Client: The target is a haloacid dehalogenase from a Candidatus Bathyarchaeota archaeon, possibly just one domain: MNNALEKIIKSATEDLRDREEARDEALGRARRARMLSKQAIQYLHTYETEKASENLEEASKLLSEIIDYADGHRELLFFNQVEDARQEFAEASILFSIN

The starting nanobody is: QVQLQESGGGLVQAGGSLRLSCAASGTTISIYSAGWYRQAPGKEREFVATITQFGSTNYADSVKGRFTISRDNAKNTVYLQMNSLKPEDTAVYYCAVALLFGGLKRGNADYWGQGTQVTVSS

Folding the sequences together gives this model.
């Protein structure tokens, strides 16, 4: 009985640690993807389309990795920071497509 | 609503070539990464090729050097040029799009086409 309780507590502790790590990885990626997307918009305004595409390739990769971390932590997809990054990337992608 | 329509499939002899087309409606395909997948009878669907909305391409090892993915944003269409075809390439080919290209590589597309049959005879 005590051994079963110890296993439950250990499992819950590791699950909480996994959630915190997944959140930290997702938010870091979101922040960087948003920054890259903003920089890409600036590059597009100055007709530096190759630099914009490099930024947006990286931003797309980062956003894709957030989806990977959300496999088991679906709440991550609803964080404001993730949504903000996705929106900035979409805006940059639209601007890129009309150049 | 977004629809993807594949065309260009058919019967071809080994060593021959085909070009598949994926025409999009209900959206501007230029904002999506696009890809091609295939499924042979009795097998799981497999990744073939992707192209990001920014131009980067990726290919399955089994088709690298023989297949070329491209896009024509003015025609709202994605292409797969298939050269040096082998009987192993026989499958239904599906077009797919996603805003994020990593989802396509994992088979998690936002939209799928209905498929076009490619049959390569000996």
């Amino acid at each position: 009985m005590n051994n079963a309780l110890e296993k439950i507590i250990k499992s819950a502790t590791e699950d909480l640690r996994d959630r915190e790590e997944a959140r930290d990885e997702a938010l870091g990626r979101a922040r960087r993807a948003r920054m890259l997307s903003k920089q890409a918009i600036q590059y597009l305004h100055t007709y530096e389309t190759e630099k914009a595409s490099e930024n947006l390739e990286e931003a797309s990769k980062l956003l894709s990795e957030i989806i990977d971390y959300a496999d088991g932590h679906r709440e991550l997809l609803f964080f404001n920071q993730v949504e903000d990054a996705r929106q900035e990337f979409a805006e940059a992608s639209i601007l890129f497509s009309i150049n | 609503q977004v629809q993807l329509q594949e065309s260009g499939g058919g019967l071809v002899q080994a060593g021959g070539s085909l070009r598949l087309s994926c025409a999009a409606s209900g959206t501007t395909i230029s904002i999506y990464s696009a890809g091609w997948y295939r499924q042979a009878p009795g097998k799981e669907r497999e990744f073939v090729a992707t192209i990001t909305q920014f131009g980067s391409t990726n290919y399955a090892d089994s088709v690298k050097g023989r297949f070329t993915i491209s896009r024509d944003n003015a025609k709202n269409t994605v292409y797969l040029q298939m050269n040096s075809l082998k009987p192993e390439d026989t499958a239904v080919y599906y077009c797919a799009v996603a805003l994020l290209f990593g989802g396509l590589k994992r088979g998690n597309a936002d939209y799928w086409g209905q498929g076009t049959q490619v049959t390569v005879s000996s």

Consultant: All structures and binding outcomes here are computational estimates, and none has been measured.

Client: Numbering straight along each chain, what does Phe101Tyr in the nanobody's CDR3 do? Phe101 only grazes the target's Ser60 and Ser64.

Consultant: The predicted effect is neutral, so the parent sequence, meaning the best design so far, stays. Tyr101 makes a backbone hydrogen bond to Ser60, with no evident benefit.

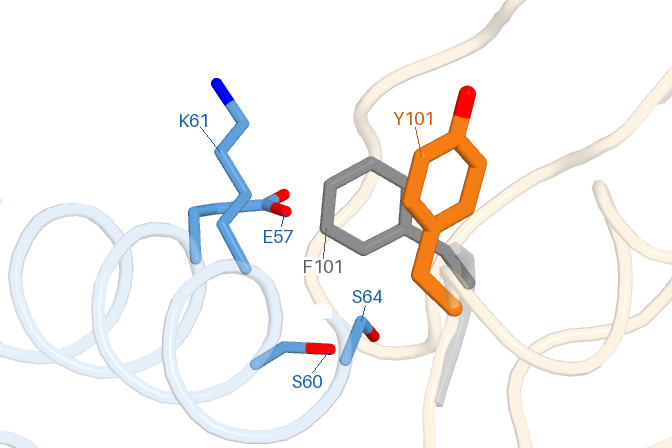
Phe101Tyr near the target's Glu57, Ser60, Lys61 and Ser64, with the old side chain gray, the new one orange and target residues blue. These views use one predicted model apiece and draw its polar contacts as dashes; a bond that most other predictions lack is treated as absent in the text.

Client: What about Ile31Thr in CDR1, where isoleucine rests against the target's Ile94?

Consultant: It is predicted to improve binding, and joins the parent sequence. Thr31 makes only light contact with the target's Ile94 and Ser97, so the contacts don't explain the gain.

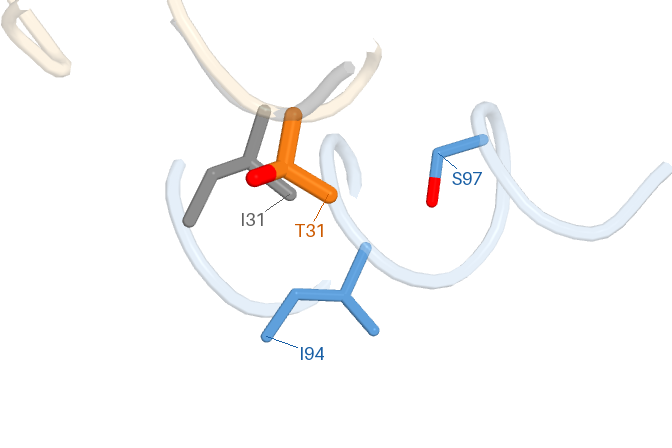
Ile31Thr beside the target's Ile94 and Ser97.

Client: In CDR2, Thr52 lies against the target's Glu57 and hydrogen-bonds to it. How does Thr52Lys fare?

Consultant: The calculation strongly disfavors it, and the mutant has no reliable bound arrangement. Lysine might seem a natural partner for glutamate, but its long chain probably cannot reproduce threonine's short-range hydrogen bond.

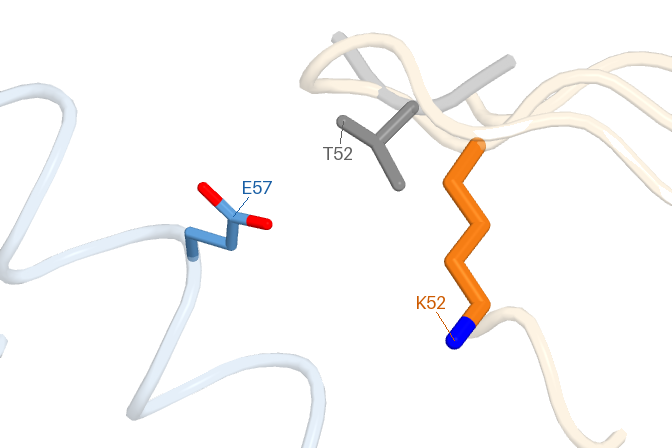
Thr52Lys beside the target's Glu57.

Client: Suppose Phe101Tyr is made with Thr31 in place. Here Phe101 has no consistent contact with the target.

Consultant: Now the predicted effect is positive, and Tyr101 is carried forward. It lies along the target's Ser60, Lys61 and Ser64, a polar stretch that may suit a ring bearing a hydroxyl. The same mutation was neutral earlier, so its value seems to depend on the surrounding sequence.

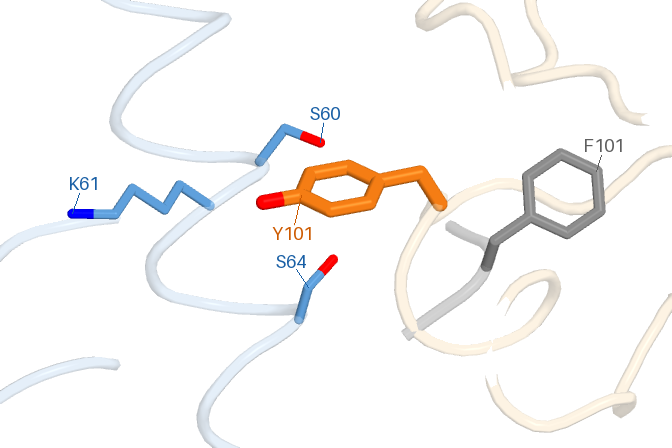
Phe101Tyr with the target's Ser60, Lys61 and Ser64.

Client: Next door, Leu100 meets the target's Leu63, Ile67 and Phe89. What happens with Leu100Val?

Consultant: Predicted binding is essentially unchanged, and leucine stays. Valine no longer reaches Ile67 but keeps Leu63 and Phe89, apparently enough of this hydrophobic patch.

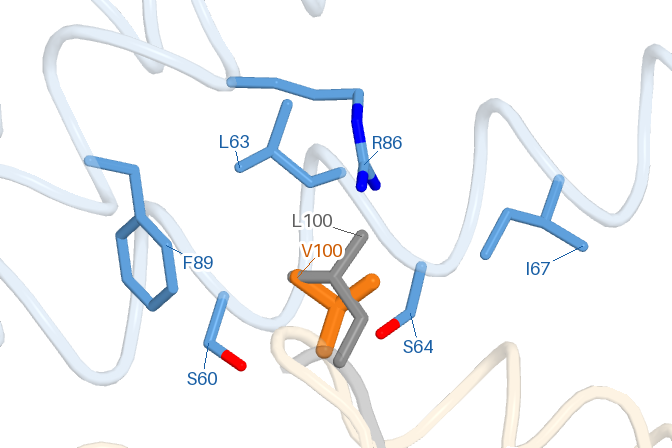
Leu100Val among target residues including Leu63, Ile67 and Phe89.

Client: And Leu99Phe? That CDR3 leucine sits against the target's Phe89 and Ala90.

Consultant: It is predicted to impair binding greatly. Phe99 keeps both partners, but the binder's Tyr101 trades its packing along Ser60, Lys61 and Ser64 for a backbone hydrogen bond to Ser60. The binder's Phe54 also picks up the target's Ser93. The larger ring may push the loop out of position.

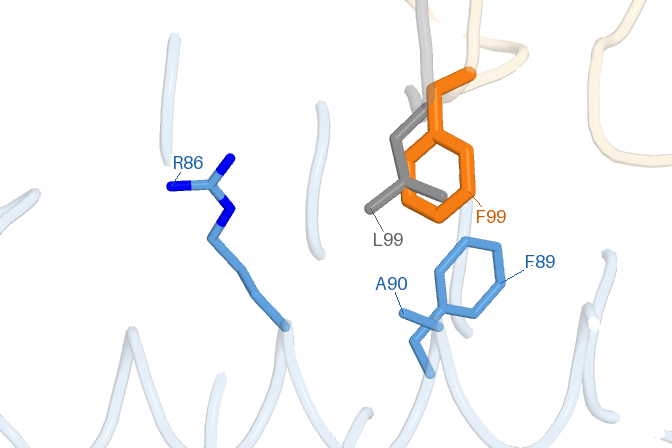
Leu99Phe near the target's Arg86, Phe89 and Ala90.

Client: Does Leu99His behave differently, replacing the same contacts with Phe89 and Ala90?

Consultant: The predicted effect is strongly negative too. His99 finds no lasting partner, while the binder's Leu100 loses the target's Leu63 and Tyr101 loses Lys61. A polar ring seems a poor match for this nonpolar spot.

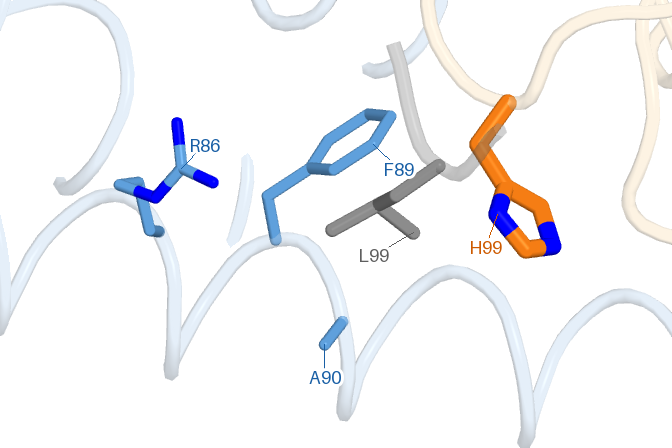
Leu99His near the target's Arg86, Phe89 and Ala90.

Client: Back in CDR2, what does Thr52Ile do at the hydrogen bond to the target's Glu57?

Consultant: This mutant is heavily disfavored by the calculation and cannot be placed on the target with confidence. Isoleucine branches like threonine but has no hydroxyl. Together with the lysine result, that suggests the site needs a small hydrogen-bond donor.

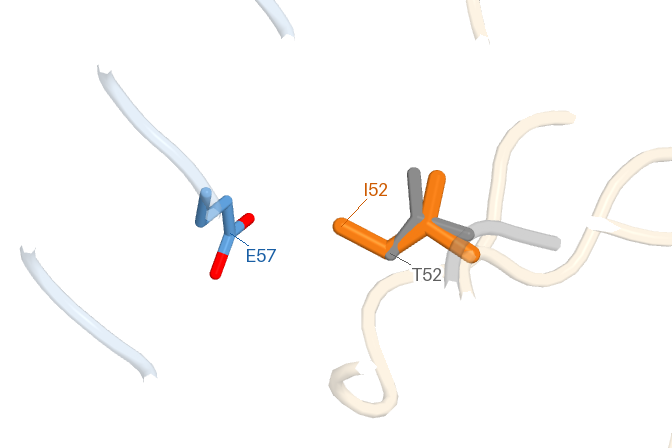
Thr52Ile beside the target's Glu57.

Client: Ser30 in CDR1 just brushes the target's Ser97. How about Ser30Arg?

Consultant: It is predicted to impair binding severely, with no dependable binding geometry. Serine's faint contact doesn't explain so large a loss, though a long, charged side chain may be hard to accommodate here.

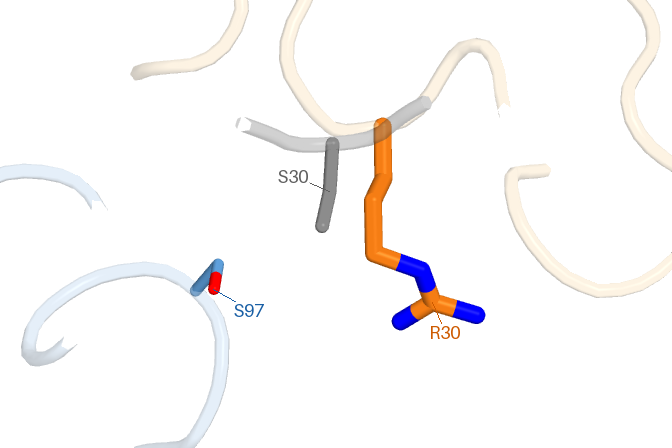
Ser30Arg beside the target's Ser97.

Client: And Ser30Tyr, at that same light contact with Ser97?

Consultant: The calculation strongly disfavors it as well. Tyr30 does settle against Ser97, and the binder's Phe54 gains the target's Ser53 and Ser93. But Leu99 loses the target's Phe89 and Ala90, and Tyr101 swaps packing against Ser60 for a backbone hydrogen bond. Bulk at position 30 probably shifts the whole nanobody at CDR3's expense.

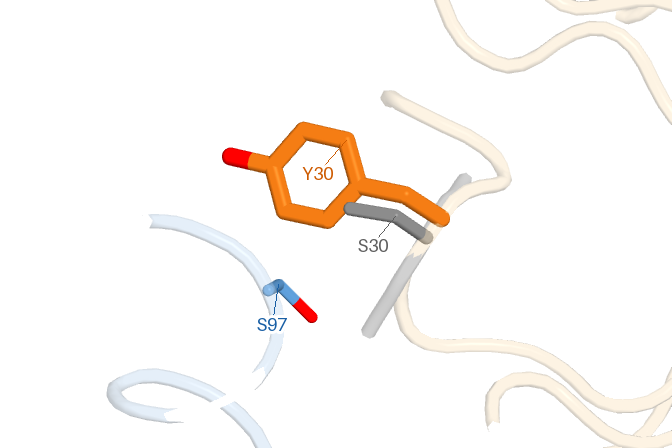
Ser30Tyr beside the target's Ser97.

Client: Tyr101 covers the target's Ser60, Lys61 and Ser64. What is the outcome of Tyr101Asp?

Consultant: The predicted effect is large and negative. Asp101 only skims Ser60 and forms no salt bridge with Lys61, while the binder's Arg106 loses its salt bridge to the target's Asp71. A short acid likely cannot replace the ring's broad surface.

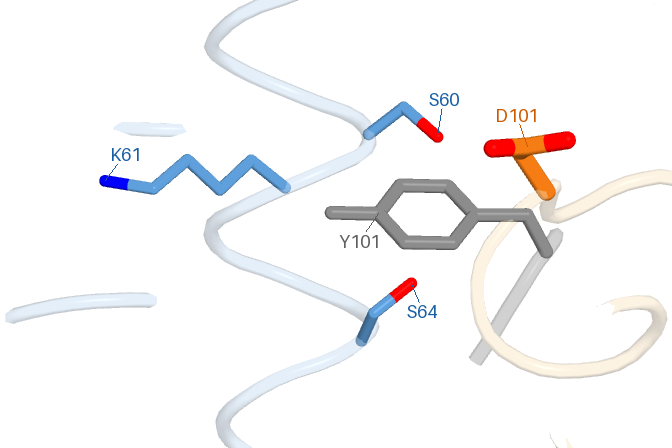
Tyr101Asp with the target's Ser60, Lys61 and Ser64.

Client: What of Gly55Arg in CDR2, where glycine has marginal contact with the target's Glu57?

Consultant: It is predicted to impair binding sharply. Arg55 merely grazes the target's Thr49, Glu57 and Phe96. The binder's Leu99 loses Ala90, and Tyr101 loses packing with Ser60 and Lys61 while gaining a backbone hydrogen bond to Ser60. The loop may need glycine's flexibility or small size.

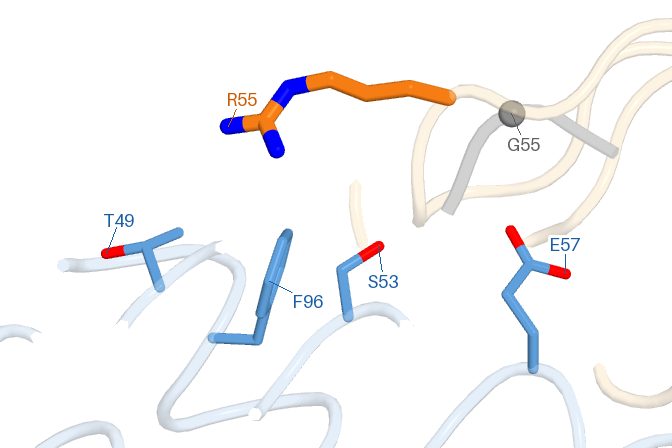
Gly55Arg near the target's Thr49, Ser53, Glu57 and Phe96.

Client: Its neighbor Phe54 nestles among the target's Leu56, Glu57, Phe89 and Phe96. What does Phe54Tyr do?

Consultant: The calculation disfavors it by a wide margin and yields no trustworthy complex. Only a hydroxyl is added, but in such hydrophobic surroundings it may lack both room and a hydrogen-bond partner.

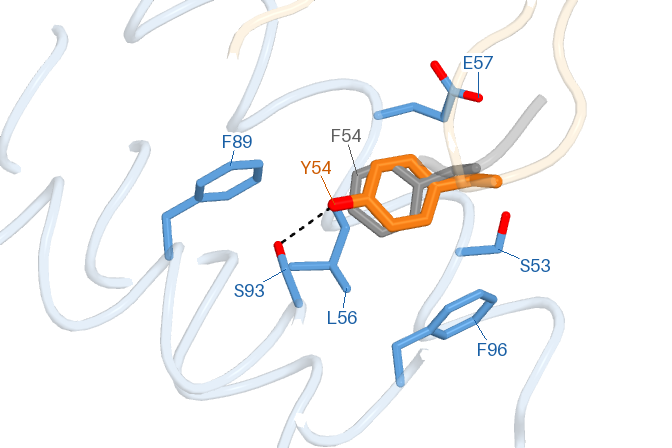
Phe54Tyr among target residues including Leu56, Glu57, Phe89 and Phe96.

Client: In CDR3, Gly103 lightly touches the target's Ile67. How does Gly103Ala come out?

Consultant: It is predicted to improve binding substantially, and enters the parent sequence. Ala103 still only brushes Ile67, so contacts don't account for the gain. Alanine restricts the backbone more than glycine, which might hold the loop in its binding shape.

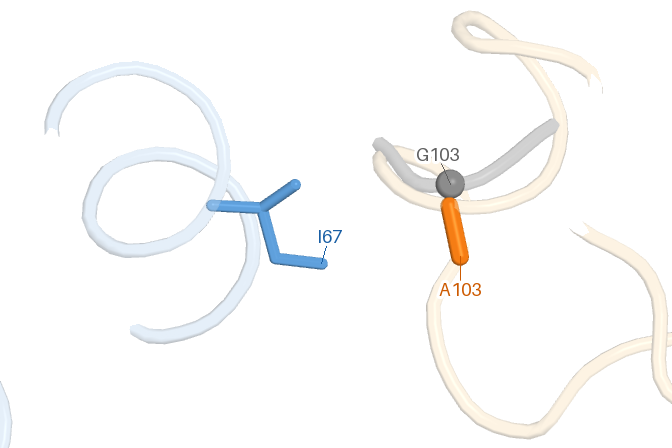
Gly103Ala beside the target's Ile67.

Client: What about Leu100Phe, where leucine contacts the target's Leu63, Ile67 and Phe89?

Consultant: The predicted effect is strongly negative, and no convincing bound structure emerges. Since the smaller valine was tolerated, the patch probably accepts branched aliphatic groups but lacks space for a ring.

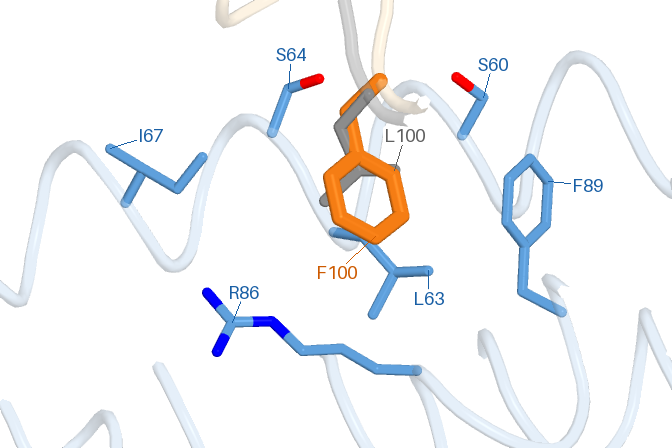
Leu100Phe among target residues including Leu63, Ile67 and Phe89.

Client: And Leu99Asp, at the leucine against the target's Phe89 and Ala90?

Consultant: It is heavily disfavored by the calculation. Asp99 has only glancing contact with the target's Ser60, Arg86 and Phe89, and Tyr101 loses its packing. New contacts from the binder's Thr31, Thr52 and Phe54 don't compensate. With phenylalanine and histidine also disfavored, both leucine's shape and its hydrophobicity appear to matter.

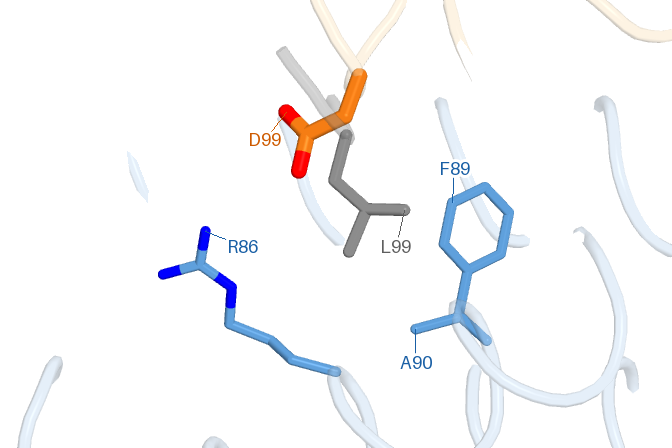
Leu99Asp near the target's Arg86, Phe89 and Ala90.

Client: Arg106 in CDR3 lies against the target's Asp71 and forms a salt bridge with it. What does Arg106Lys change?

Consultant: The predicted effect is negligible, so arginine remains. Lys106 forms salt bridges with both Asp68 and Asp71 and contacts Ile67 on the target. Either positive side chain seems to serve this acidic patch, and the extra contacts bring no clear advantage.

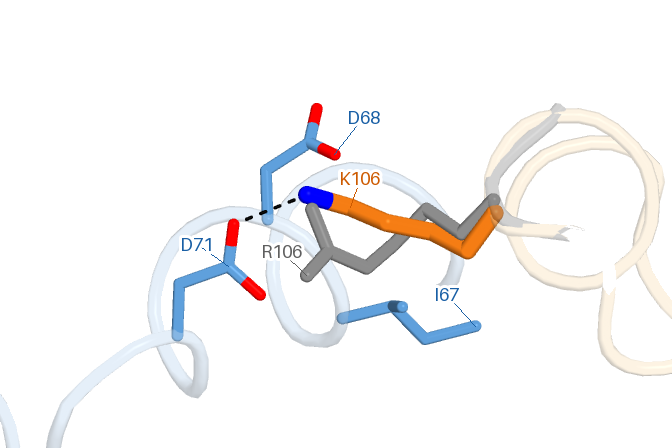
Arg106Lys with the target's Ile67, Asp68 and Asp71.

Client: How does Tyr101Ile fare, replacing the ring along the target's Ser60, Lys61 and Ser64?

Consultant: It is predicted to impair binding markedly. Ile101 makes only faint contact with the two serines, although the binder's Thr52 gains packing against Glu57. As with aspartate, the likely problem is the loss of a broad, flat side chain.

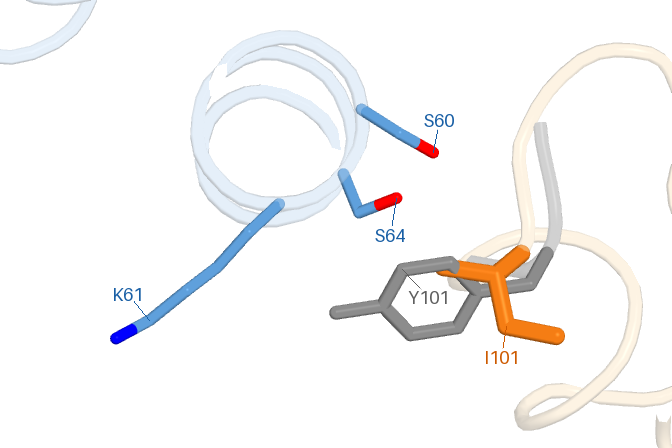
Tyr101Ile with the target's Ser60, Lys61 and Ser64.

Client: Which design comes out best overall?

Consultant: The one carrying Ile31Thr, Phe101Tyr and Gly103Ala, which is predicted to bind far better than the start and has a confidently modelled interface.

Its sequence is: QVQLQESGGGLVQAGGSLRLSCAASGTTISTYSAGWYRQAPGKEREFVATITQFGSTNYADSVKGRFTISRDNAKNTVYLQMNSLKPEDTAVYYCAVALLYGALKRGNADYWGQGTQVTVSS

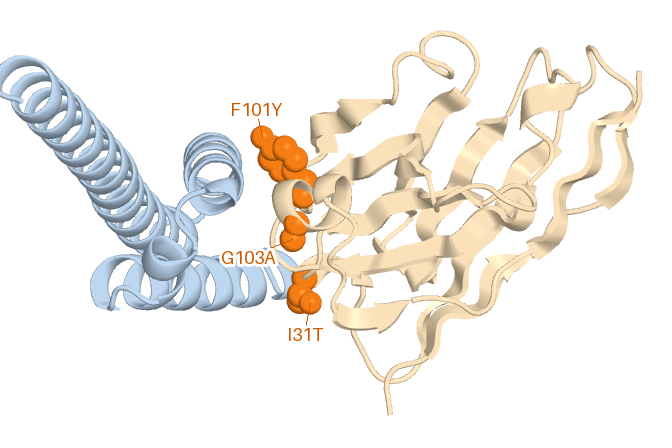
The final complex, with the target pale blue, the binder pale orange and side chains that differ from the start as orange spheres.

Client: So what does this target want from a binder?

Consultant: The predictions favor closely fitting hydrophobic groups on its helices: binder Phe54 against the target's Leu56, Phe89 and Phe96, Leu99 against Phe89 and Ala90, and leucine or valine at 100 against Leu63 and Phe89.

Around these, they favor Thr52 hydrogen-bonding to the target's Glu57, Tyr101 along Ser60, Lys61 and Ser64, and arginine or lysine at 106 facing Asp71. The binder's Ser56 and Gly102 add hydrogen bonds to Glu57 and Ser64 respectively, though neither was varied. Threonine is preferred at 31 and alanine at 103, despite their modest contacts.

The calculation argues against large side chains at binder positions 30 and 55, lysine or isoleucine at 52, an added hydroxyl at 54, rings at 99 or 100, an acid at 99, and giving up the ring at 101.